Nanobody design against carbon monoxide dehydrogenase from unclassified Thermoplasmatales

The target is carbon monoxide dehydrogenase from unclassified Thermoplasmatales; the sequence used may be one domain of it. Residues are numbered sequentially along each chain.

Target sequence: MQFNGEFEVAAPIKEVYSFLSDIDKIIAIIPDLLSVEKIDANSSRLSVKAGLSFIKGKFNLLFEIKDRKEDDSVAVSARGSGSGSSLDLKASYALRPVDAGKTAVSWNVEMTMGGMVASMGSRVLNGAAEKYIKTLTASFQRSFEDGTKQ

Starting nanobody, the first current lead: QVQLQESGGGLVQAGGSLRLSCTASGRTFYIIIMGWFRQAPGKEREFVATVSRNSGTTDYADSVKGRFTISRDNAKNTVYLQMNSLKPEDTAVYYCAARDVRSSGSPDEFAYWGQGTQVTVSS

A model of the two together, with the target as the first chain:
């Protein structure tokens, strides 16, 4: 499955890149993140509770920042399994300045699912993914509001 | 640095109710789980309840299931513990705790703790 889109963030491009290139900041906005086992600056093992219709129960994921291009782009991957299902996700974020205090983020997500969840219809999976992405995007945008940026 | 401040403790008769609050301040961005623990005199601190950032995942100790409800208000950085059908056995100091994504220890470690609030349930 593939998804893409664009949104704006009320922050300069260096600040947005700094956020996306910091593994602790990226993973902190993941909905229902339960625990983190830090491996290094580029990777962590995550436990995530998914209440969405396509993912039930806990997932154990290896999350990795695969590539960084300063003030330009970040690529990440997440892969793992839980509750009889598996997930392989690759995402990329390309940054473009809109003005001195605003950055456009163009994103792409490629997702492969296996096991029990893979037997669900694509309409159900797409609907659940869209809700999840909206939540994540809102959390990301809020991270640049006053008083909580770091 | 995160500061946790509890409130709402007190004295209540068995069968009564109390609502505890805990407000997080400071660098709260990295907090992924908030919850409650308690410690009765002469006993070790024990788990009571946790809630995830988006309130999608709650967990409770068996001894409080059906009687206690944890919730959170993200706009106020506040977590609540609604305690109903209180028993003398619930008498303890109740501590708010928060899990930080940056913790270098155990993945289940709670990095921040409040000073505690006393709950006393009289028979």
């Amino acid at each position: 499955m593939q998804f893409n889109g664009e949104f704006e963030v009320a922050a300069p491009i260096k600040e947005v890149y700094s956020f996306l290139s910091d593994i602790d900041k990226i993973i902190a906005i993941i909905p229902d993140l339960l625990s983190v086992e830090k491996i290094d600056a580029n990777s962590s093992r995550l436990s995530v509770k998914a209440g969405l219709s396509f993912i039930k129960g806990k997932f154990n994921l290896l999350f990795e920042i695969k590539d960084r291009k300063e003030d330009d782009s970040v690529a990440v991957s997440a892969r793992g399994s839980g509750s009889g299902s598996s997930l392989d996700l690759k995402a990329s974020y390309a940054l473009r300045p809109v003005d001195a205090g605003k950055t456009a983020v163009s994103w792409n997500v490629e997702m492969t699912m296996g096991g029990m969840v893979a037997s669900m219809g694509s309409r159900v999976l797409n609907g659940a993914a869209e809700k999840y992405i909206k939540t994540l995007t809102a959390s990301f945008q809020r991270s640049f509001e006053d008083g909580t940026k770091q | 640095q995160v500061q946790l401040q509890e409130s709402g403790g007190g004295l209540v008769q068995a069968g009564g109710s109390l609502r505890l609050s805990c407000t997080a301040s400071g660098r709260t961005f990295y907090i992924i789980i908030m919850g409650w623990f308690r410690q009765a005199p002469g006993k070790e601190r024990e788990f009571v309840a946790t809630v995830s950032r988006n309130s999608g995942t709650t967990d409770y100790a068996d001894s409080v299931k059906g009687r206690f409800t944890i919730s959170r208000d993200n706009a106020k950085n506040t977590v609540y513990l609604q305690m109903n059908s209180l028993k003398p056995e619930d008498t303890a100091v109740y501590y708010c705790a928060a899990r930080d994504v940056r913790s270098s220890g155990s993945p289940d470690e709670f990095a921040y703790w409040g000073q505690g609030t006393q709950v006393t349930v009289s028979s």

The structures and binding effects described here were all inferred by computation; none was observed in an experiment.

The first design carried I33W + R53F + R99V. In the starting nanobody, I33 in CDR1 rested against the target's L34. R53 in CDR2 used its side chain to hydrogen bond to the backbone of A28, and R99 in CDR3 did the same to the backbone of L34. The triple replacement was predicted to weaken binding severely, so the lead stayed as it was. The model could not place the new side chains with confidence. Neither phenylalanine nor valine has a side chain that can hydrogen bond, so losing both arginines probably hurt, but the three effects cannot be separated.

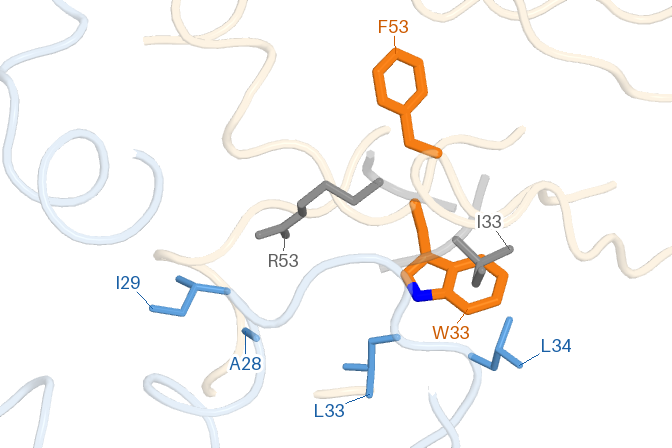
Close-up of I33W and R53F near target residues A28, I29, L33 and L34, with the old side chains in gray, the new ones in orange and the target's residues in blue. Each close-up shows one of several predicted models, with close polar atoms joined by dashes; the text goes by what most predictions agree on, which may be fewer bonds.

The next design combined S52N + S55G, both in CDR2. S52 hydrogen bonded to the target's D32 and sat against it, while S55 had no lasting contact with the target. This was a far poorer predicted binder than the current lead, which was kept. N52 made only loose contact with P31, D32, L33 and L34, and G55 made none that lasted. Elsewhere, the binder's R27 lost Q150, and the backbone of G56 lost its hydrogen bond to D32. The weaker hold on D32 fits the drop, though the pair does not show which replacement caused it.

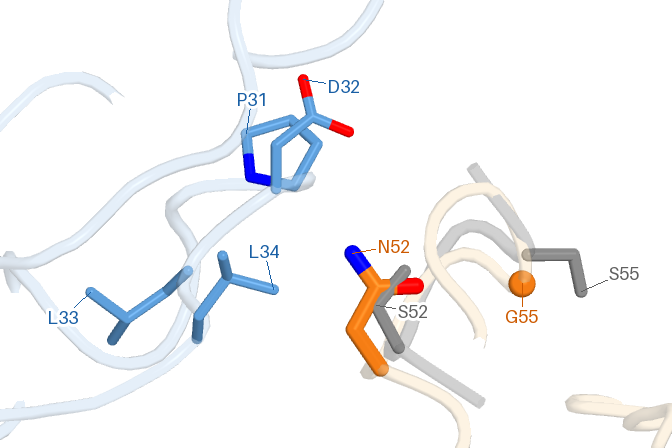
Close-up of S52N and S55G with target residues P31, D32, L33 and L34.

R53F + R102K came next. R53 still bonded to the backbone of the target's A28, and R102 in CDR3 lay against D24. Together the replacements were predicted to be highly damaging, and the lead did not change. No reliable placement emerged for either new side chain. Lysine keeps arginine's positive charge, so a loss of charge beside D24 cannot be the explanation. Phenylalanine's inability to replace the hydrogen bond from R53 may have contributed, but this design does not test it alone.

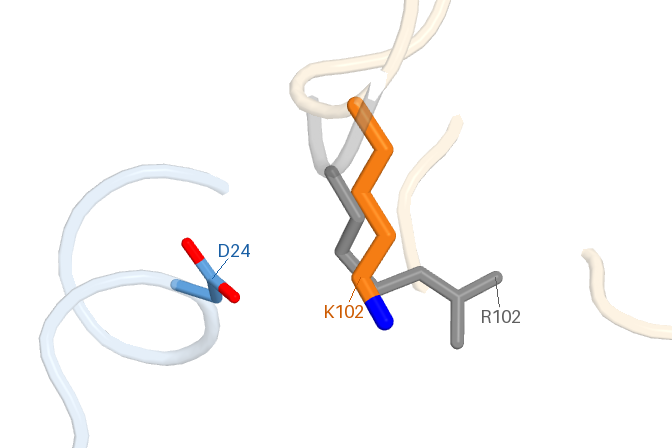
Close-up of R102K beside target residue D24.

Another design brought together S55Y + R99G + R102L. S55 had no steady contact, R99 held the backbone of L34 through its side chain, and R102 sat against D24. The model expected much weaker binding, and the lead was retained. The new contacts could not be read with confidence. Glycine has no side chain to replace the bond from R99, and leucine brings no positive charge to the acidic D24. Either loss could have mattered, as could the much larger tyrosine at 55.

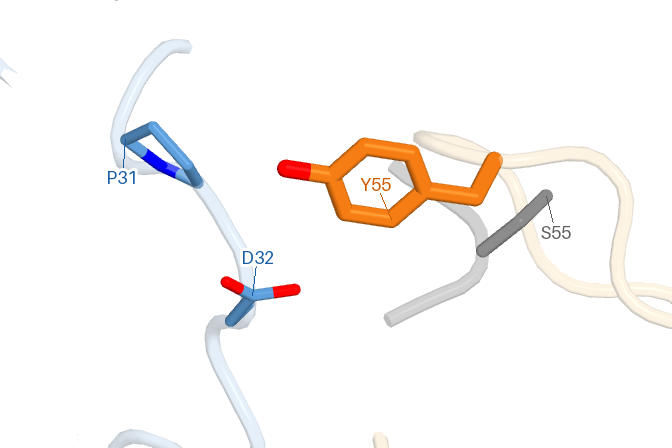
Close-up of S55Y with target residues P31 and D32.

F29L + S55A + R102Y followed. F29 in CDR1 had a broad footprint, touching the target's F19, K25, A28, I29 and Q150. S55 again started without a steady contact, and R102 started against D24. Measured against the current lead, this was a much poorer predicted binder and was not carried forward. The replacements had no dependable modelled placement. Leucine is smaller than phenylalanine and lacks its aromatic ring, so it may have filled that broad site less well, but the other two changes also remain possible causes.

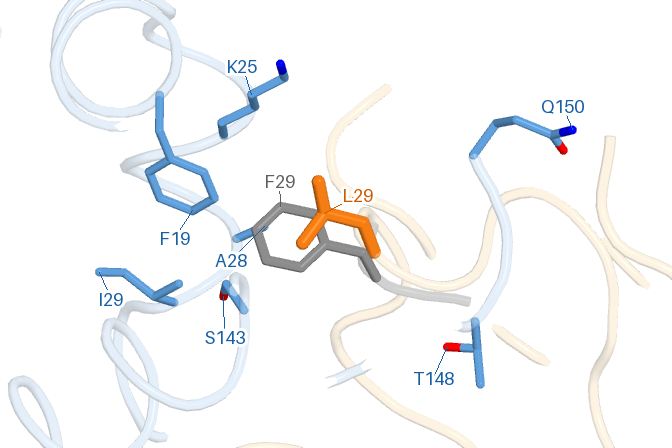
Close-up of F29L with target residues F19, K25, A28, I29, S143, T148 and Q150.

The following design joined R27N + I33L + S52L. R27 bonded to and rested against the target's Q150, I33 touched L34, and S52 bonded to D32. This combination was a better predicted binder and became the current lead. L52 now lay against both D32 and L34, the binder's L33 kept the contact with the target's L34, and N27 only grazed Q150. The unchanged N54 gained side-chain hydrogen bonds to the backbones of A28 and I30, plus contact with I29. In exchange, R53 lost its bond to A28, G56 its bond to D32, and T57 its contact with L34. Leucine at 52 probably suits the greasy L34, but the gain belongs to the three replacements together.

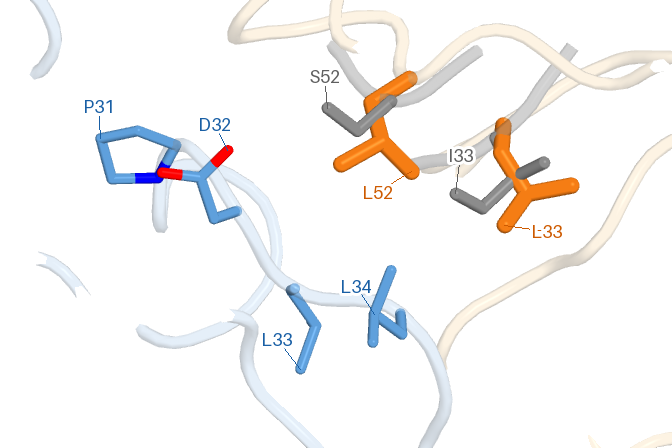
Close-up of S52L and I33L with target residues P31, D32, L33 and L34.

N54L + T57S were then tried in CDR2. In the new lead, N54 bonded to the backbones of the target's A28 and I30 and touched I29 and P31. T57 bonded to D32 and rested against K49. The pair was predicted to strengthen binding, and it was carried forward. L54 gave up the hydrogen bonds but kept I29 and P31, while S57 bonded to K49 and stayed against it. The binder's I32 also reached the target's L34. A greasy side chain at 54 plausibly suits I29 and P31, though the share due to T57S is unknown.

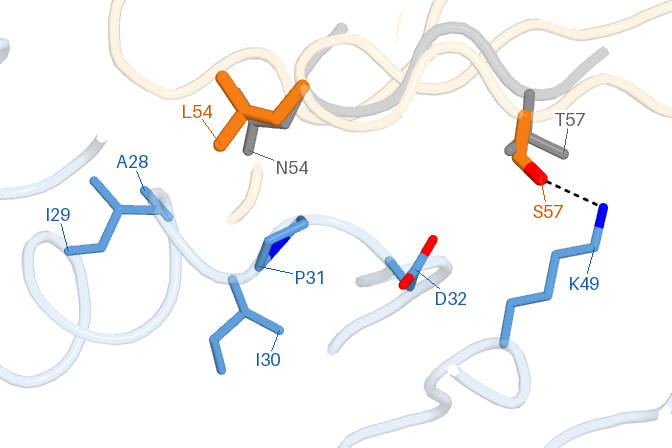
Close-up of N54L and T57S with target residues A28, I29, I30, P31, D32 and K49.

One design put asparagine back at 54 and changed CDR3 as well: L54N + R99W. L54 lay on I29 and P31; R99 bonded to the backbone of the target's L34 and also touched S35. The outcome was a large predicted loss of binding, leaving the lead in place. Neither new side chain had a trustworthy position. N54 had been part of the preceding lead, so suspicion leans towards R99W, which swaps a charged side chain for a bulky aromatic one. That remains an inference, since the two were changed together.

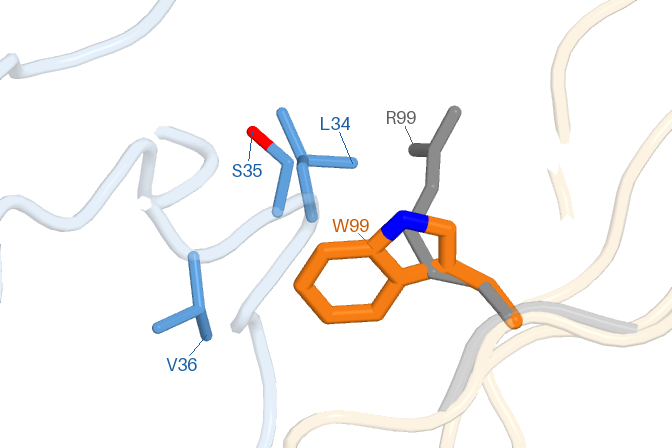
Close-up of R99W, laid onto the earlier design's pose, with target residues L34, S35 and V36.

Y30K + L33M altered CDR1. Y30 touched the target's D24 and K25 and used its side chain to bond to the backbone of Q150, while the binder's L33 rested on the target's L34. These replacements were predicted to be strongly damaging, and the current lead stood. The model gave no clear view of the new contacts. Lysine at 30 would bring a second positive charge close to K25, which may be unfavorable, although nearby D24 could offset it. Methionine is also greasy, but its own effect was not isolated.

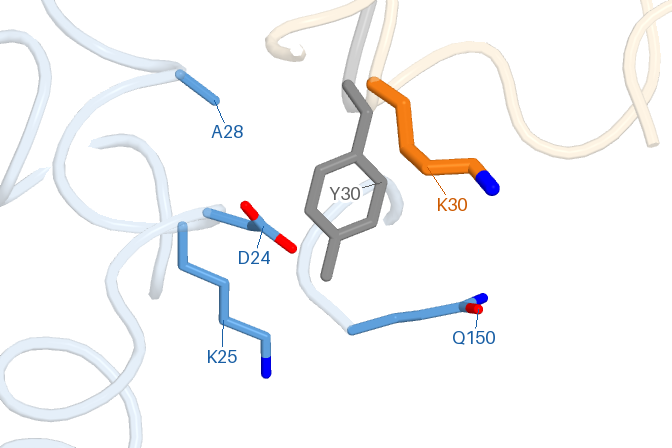
Close-up of Y30K, laid onto the earlier design's pose, with target residues D24, K25, A28 and Q150.

Y30E + L54V + V101I changed three contact positions. Y30 met D24, K25 and Q150 as before, L54 covered I29 and P31, and V101 in CDR3 sat against I27, A28 and V36. The design was a far poorer predicted binder, so nothing was carried forward. V54 touched I29, I30 and P31, and I101 kept A28 and V36 but not I27. R53 regained its bond to the backbone of A28, yet E30 had no lasting contact and R102 came away from D24. Repulsion between E30 and the acidic D24 is a likely contributor.

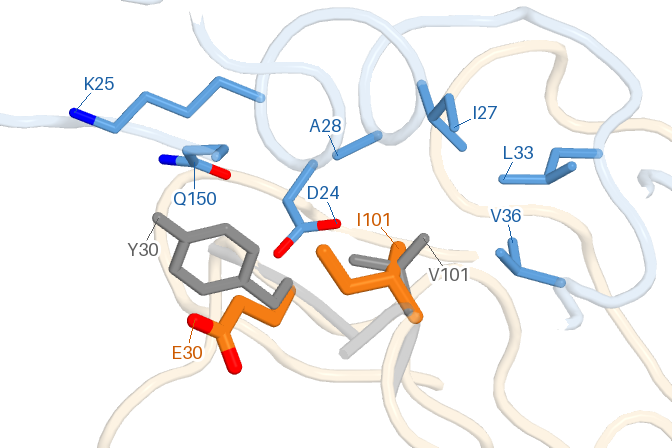
Close-up of V101I and Y30E with target residues D24, K25, I27, A28, L33, V36 and Q150.

F29V + G105L paired a CDR1 position with a CDR3 one. F29 rested on the target's F19, K25, A28 and I29, and G105 made only slight contact with E37. Predicted binding fell sharply, and the lead was unchanged. V29 kept only a loose touch on F19 and A28. L105 did settle against E37, and the binder's I32 gained A28, but I32 and L33 both lost the target's L34. Valine is probably too small to cover what phenylalanine covered, and the added contact at 105 did not make up for the losses.

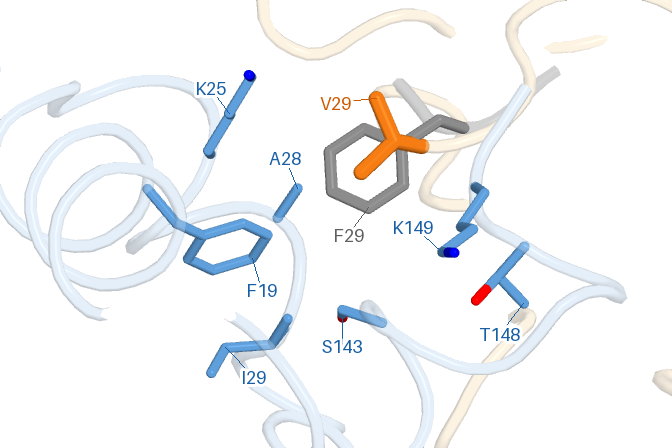
Close-up of F29V with target residues F19, K25, A28, I29, S143, T148 and K149.

T28N + Y30W kept an aromatic ring at 30. T28 had no steady contact, while Y30 held D24, K25 and the backbone of Q150. Even so, the pair was predicted to weaken binding by a wide margin, and the lead remained. W30 still lay against D24 and K25 but lost the bond to Q150; N28 touched nothing consistently, and I32 let go of the target's L34. The missing Q150 bond may be part of the cause, but these few changes do not fully explain so large a drop.

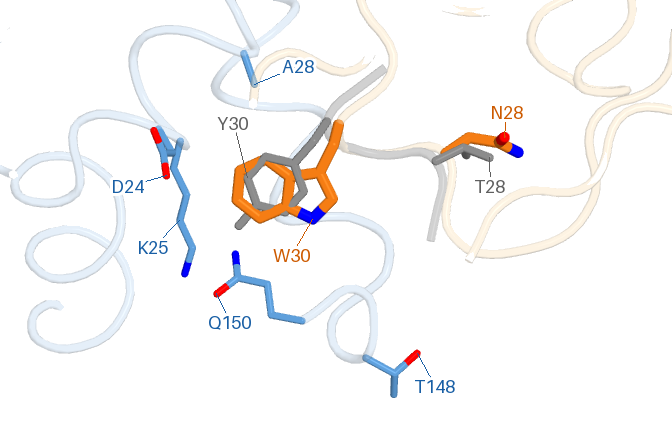
Close-up of Y30W and T28N with target residues D24, K25, A28, T148 and Q150.

L52V + L54I exchanged greasy residues for other greasy residues. L52 touched the target's D32 and L34, and L54 touched I29 and P31. The pair was predicted to be tolerated, with binding about level with the lead, and it was not carried forward. V52 kept D32 but lost L34, whereas I54 held both of its partners. S57 exchanged its bond to K49 for one to D32, and the binder's L33 lost the target's L34. The similar size and greasiness of the side chains probably explain the small effect.

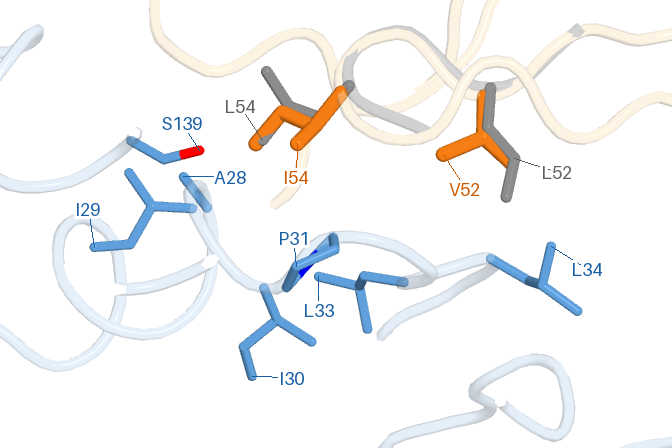
Close-up of L54I and L52V with target residues A28, I29, I30, P31, L33, L34 and S139.

N27D + Y30R introduced charge at two CDR1 positions. N27 only brushed Q150, while Y30 made its usual contacts with D24, K25 and the Q150 backbone. The model predicted a severe loss of binding, and the lead was kept. Neither replacement could be placed with confidence. As with lysine, arginine at 30 may be disfavored by the nearby K25. Because N27 had so little contact to lose, Y30R is the likelier cause, but the pair does not prove it.

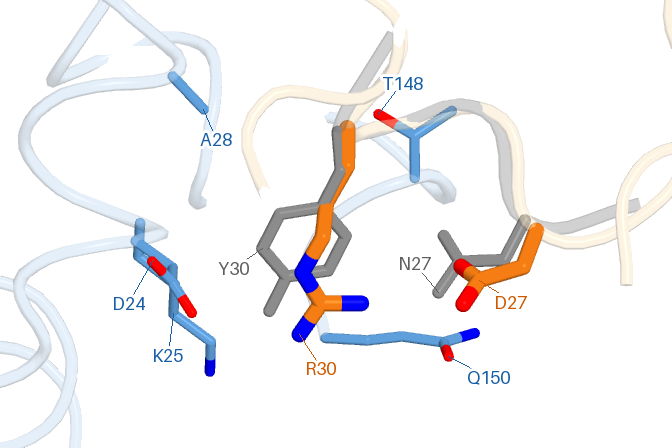
Close-up of Y30R and N27D, laid onto the earlier design's pose, with target residues D24, K25, A28, T148 and Q150.

F29S + V101G removed bulk from two greasy contacts. F29 covered F19, K25, A28 and I29, and V101 covered I27, A28 and V36. Together they made a much poorer predicted binder, and the lead was not replaced. The model offered no firm position for either residue. Serine is small and polar, and glycine has no side chain, so both would be expected to leave greasy target surface uncovered. How much each contributed is unresolved.

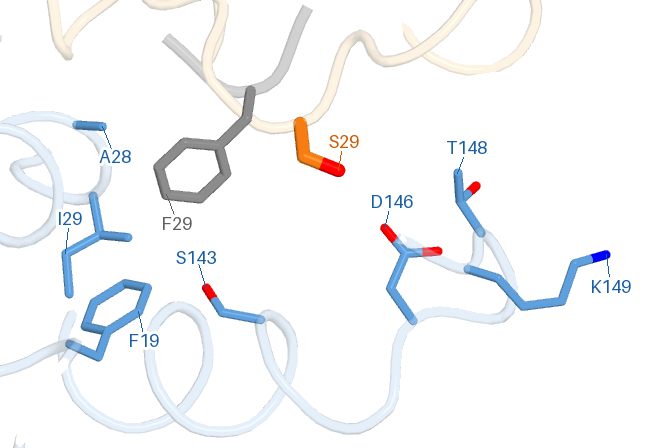
Close-up of F29S with target residues F19, A28, I29, S143, D146, T148 and K149.

The best design overall was therefore the lead carrying R27N + I33L + S52L + N54L + T57S, a better predicted binder than the starting nanobody.

Final sequence: QVQLQESGGGLVQAGGSLRLSCTASGNTFYIILMGWFRQAPGKEREFVATVLRLSGSTDYADSVKGRFTISRDNAKNTVYLQMNSLKPEDTAVYYCAARDVRSSGSPDEFAYWGQGTQVTVSS

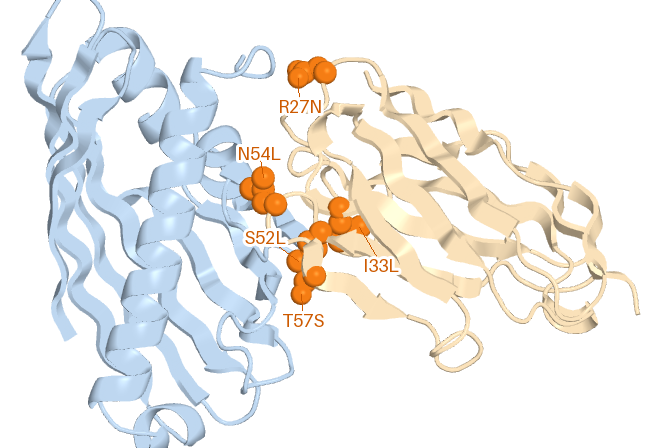
The whole final complex, with the target in pale blue, the binder in pale orange and the side chains that differ from the start shown as orange spheres.

Taken together, the predictions favor a binder that covers the target's greasy patches while keeping a few specific polar contacts. At F29, a large aromatic side chain looks best for F19, K25, A28 and I29; leucine, valine and serine all appeared in much poorer designs. Y30 seems to need both its ring and its bond to the Q150 backbone, since lysine, glutamate, tryptophan and arginine all coincided with large losses. Every one of those replacements had company, so the evidence is consistent rather than conclusive.

In CDR2, medium-sized greasy side chains suit positions 52 and 54, facing D32 and L34, and I29 and P31. Leucine served at both, and valine at 52 with isoleucine at 54 was about as good. S55 is best left alone: in the final model it bonds to D32 and P31, and designs with glycine, tyrosine or alanine there fared badly, always alongside other changes. A small hydroxyl residue at 57 can bond to K49 or D32.

In CDR3, the predictions favor keeping R99, whose side chain holds the backbone of L34, and V101, which covers I27, A28 and V36. R102 sits beside the acidic D24, but even lysine came with a large loss when paired with R53F, so positive charge alone may not be enough. The main things to avoid are shrinking F29, placing a charge at 30, and giving up the arginine at 99. Single replacements would be needed to settle how much each position matters.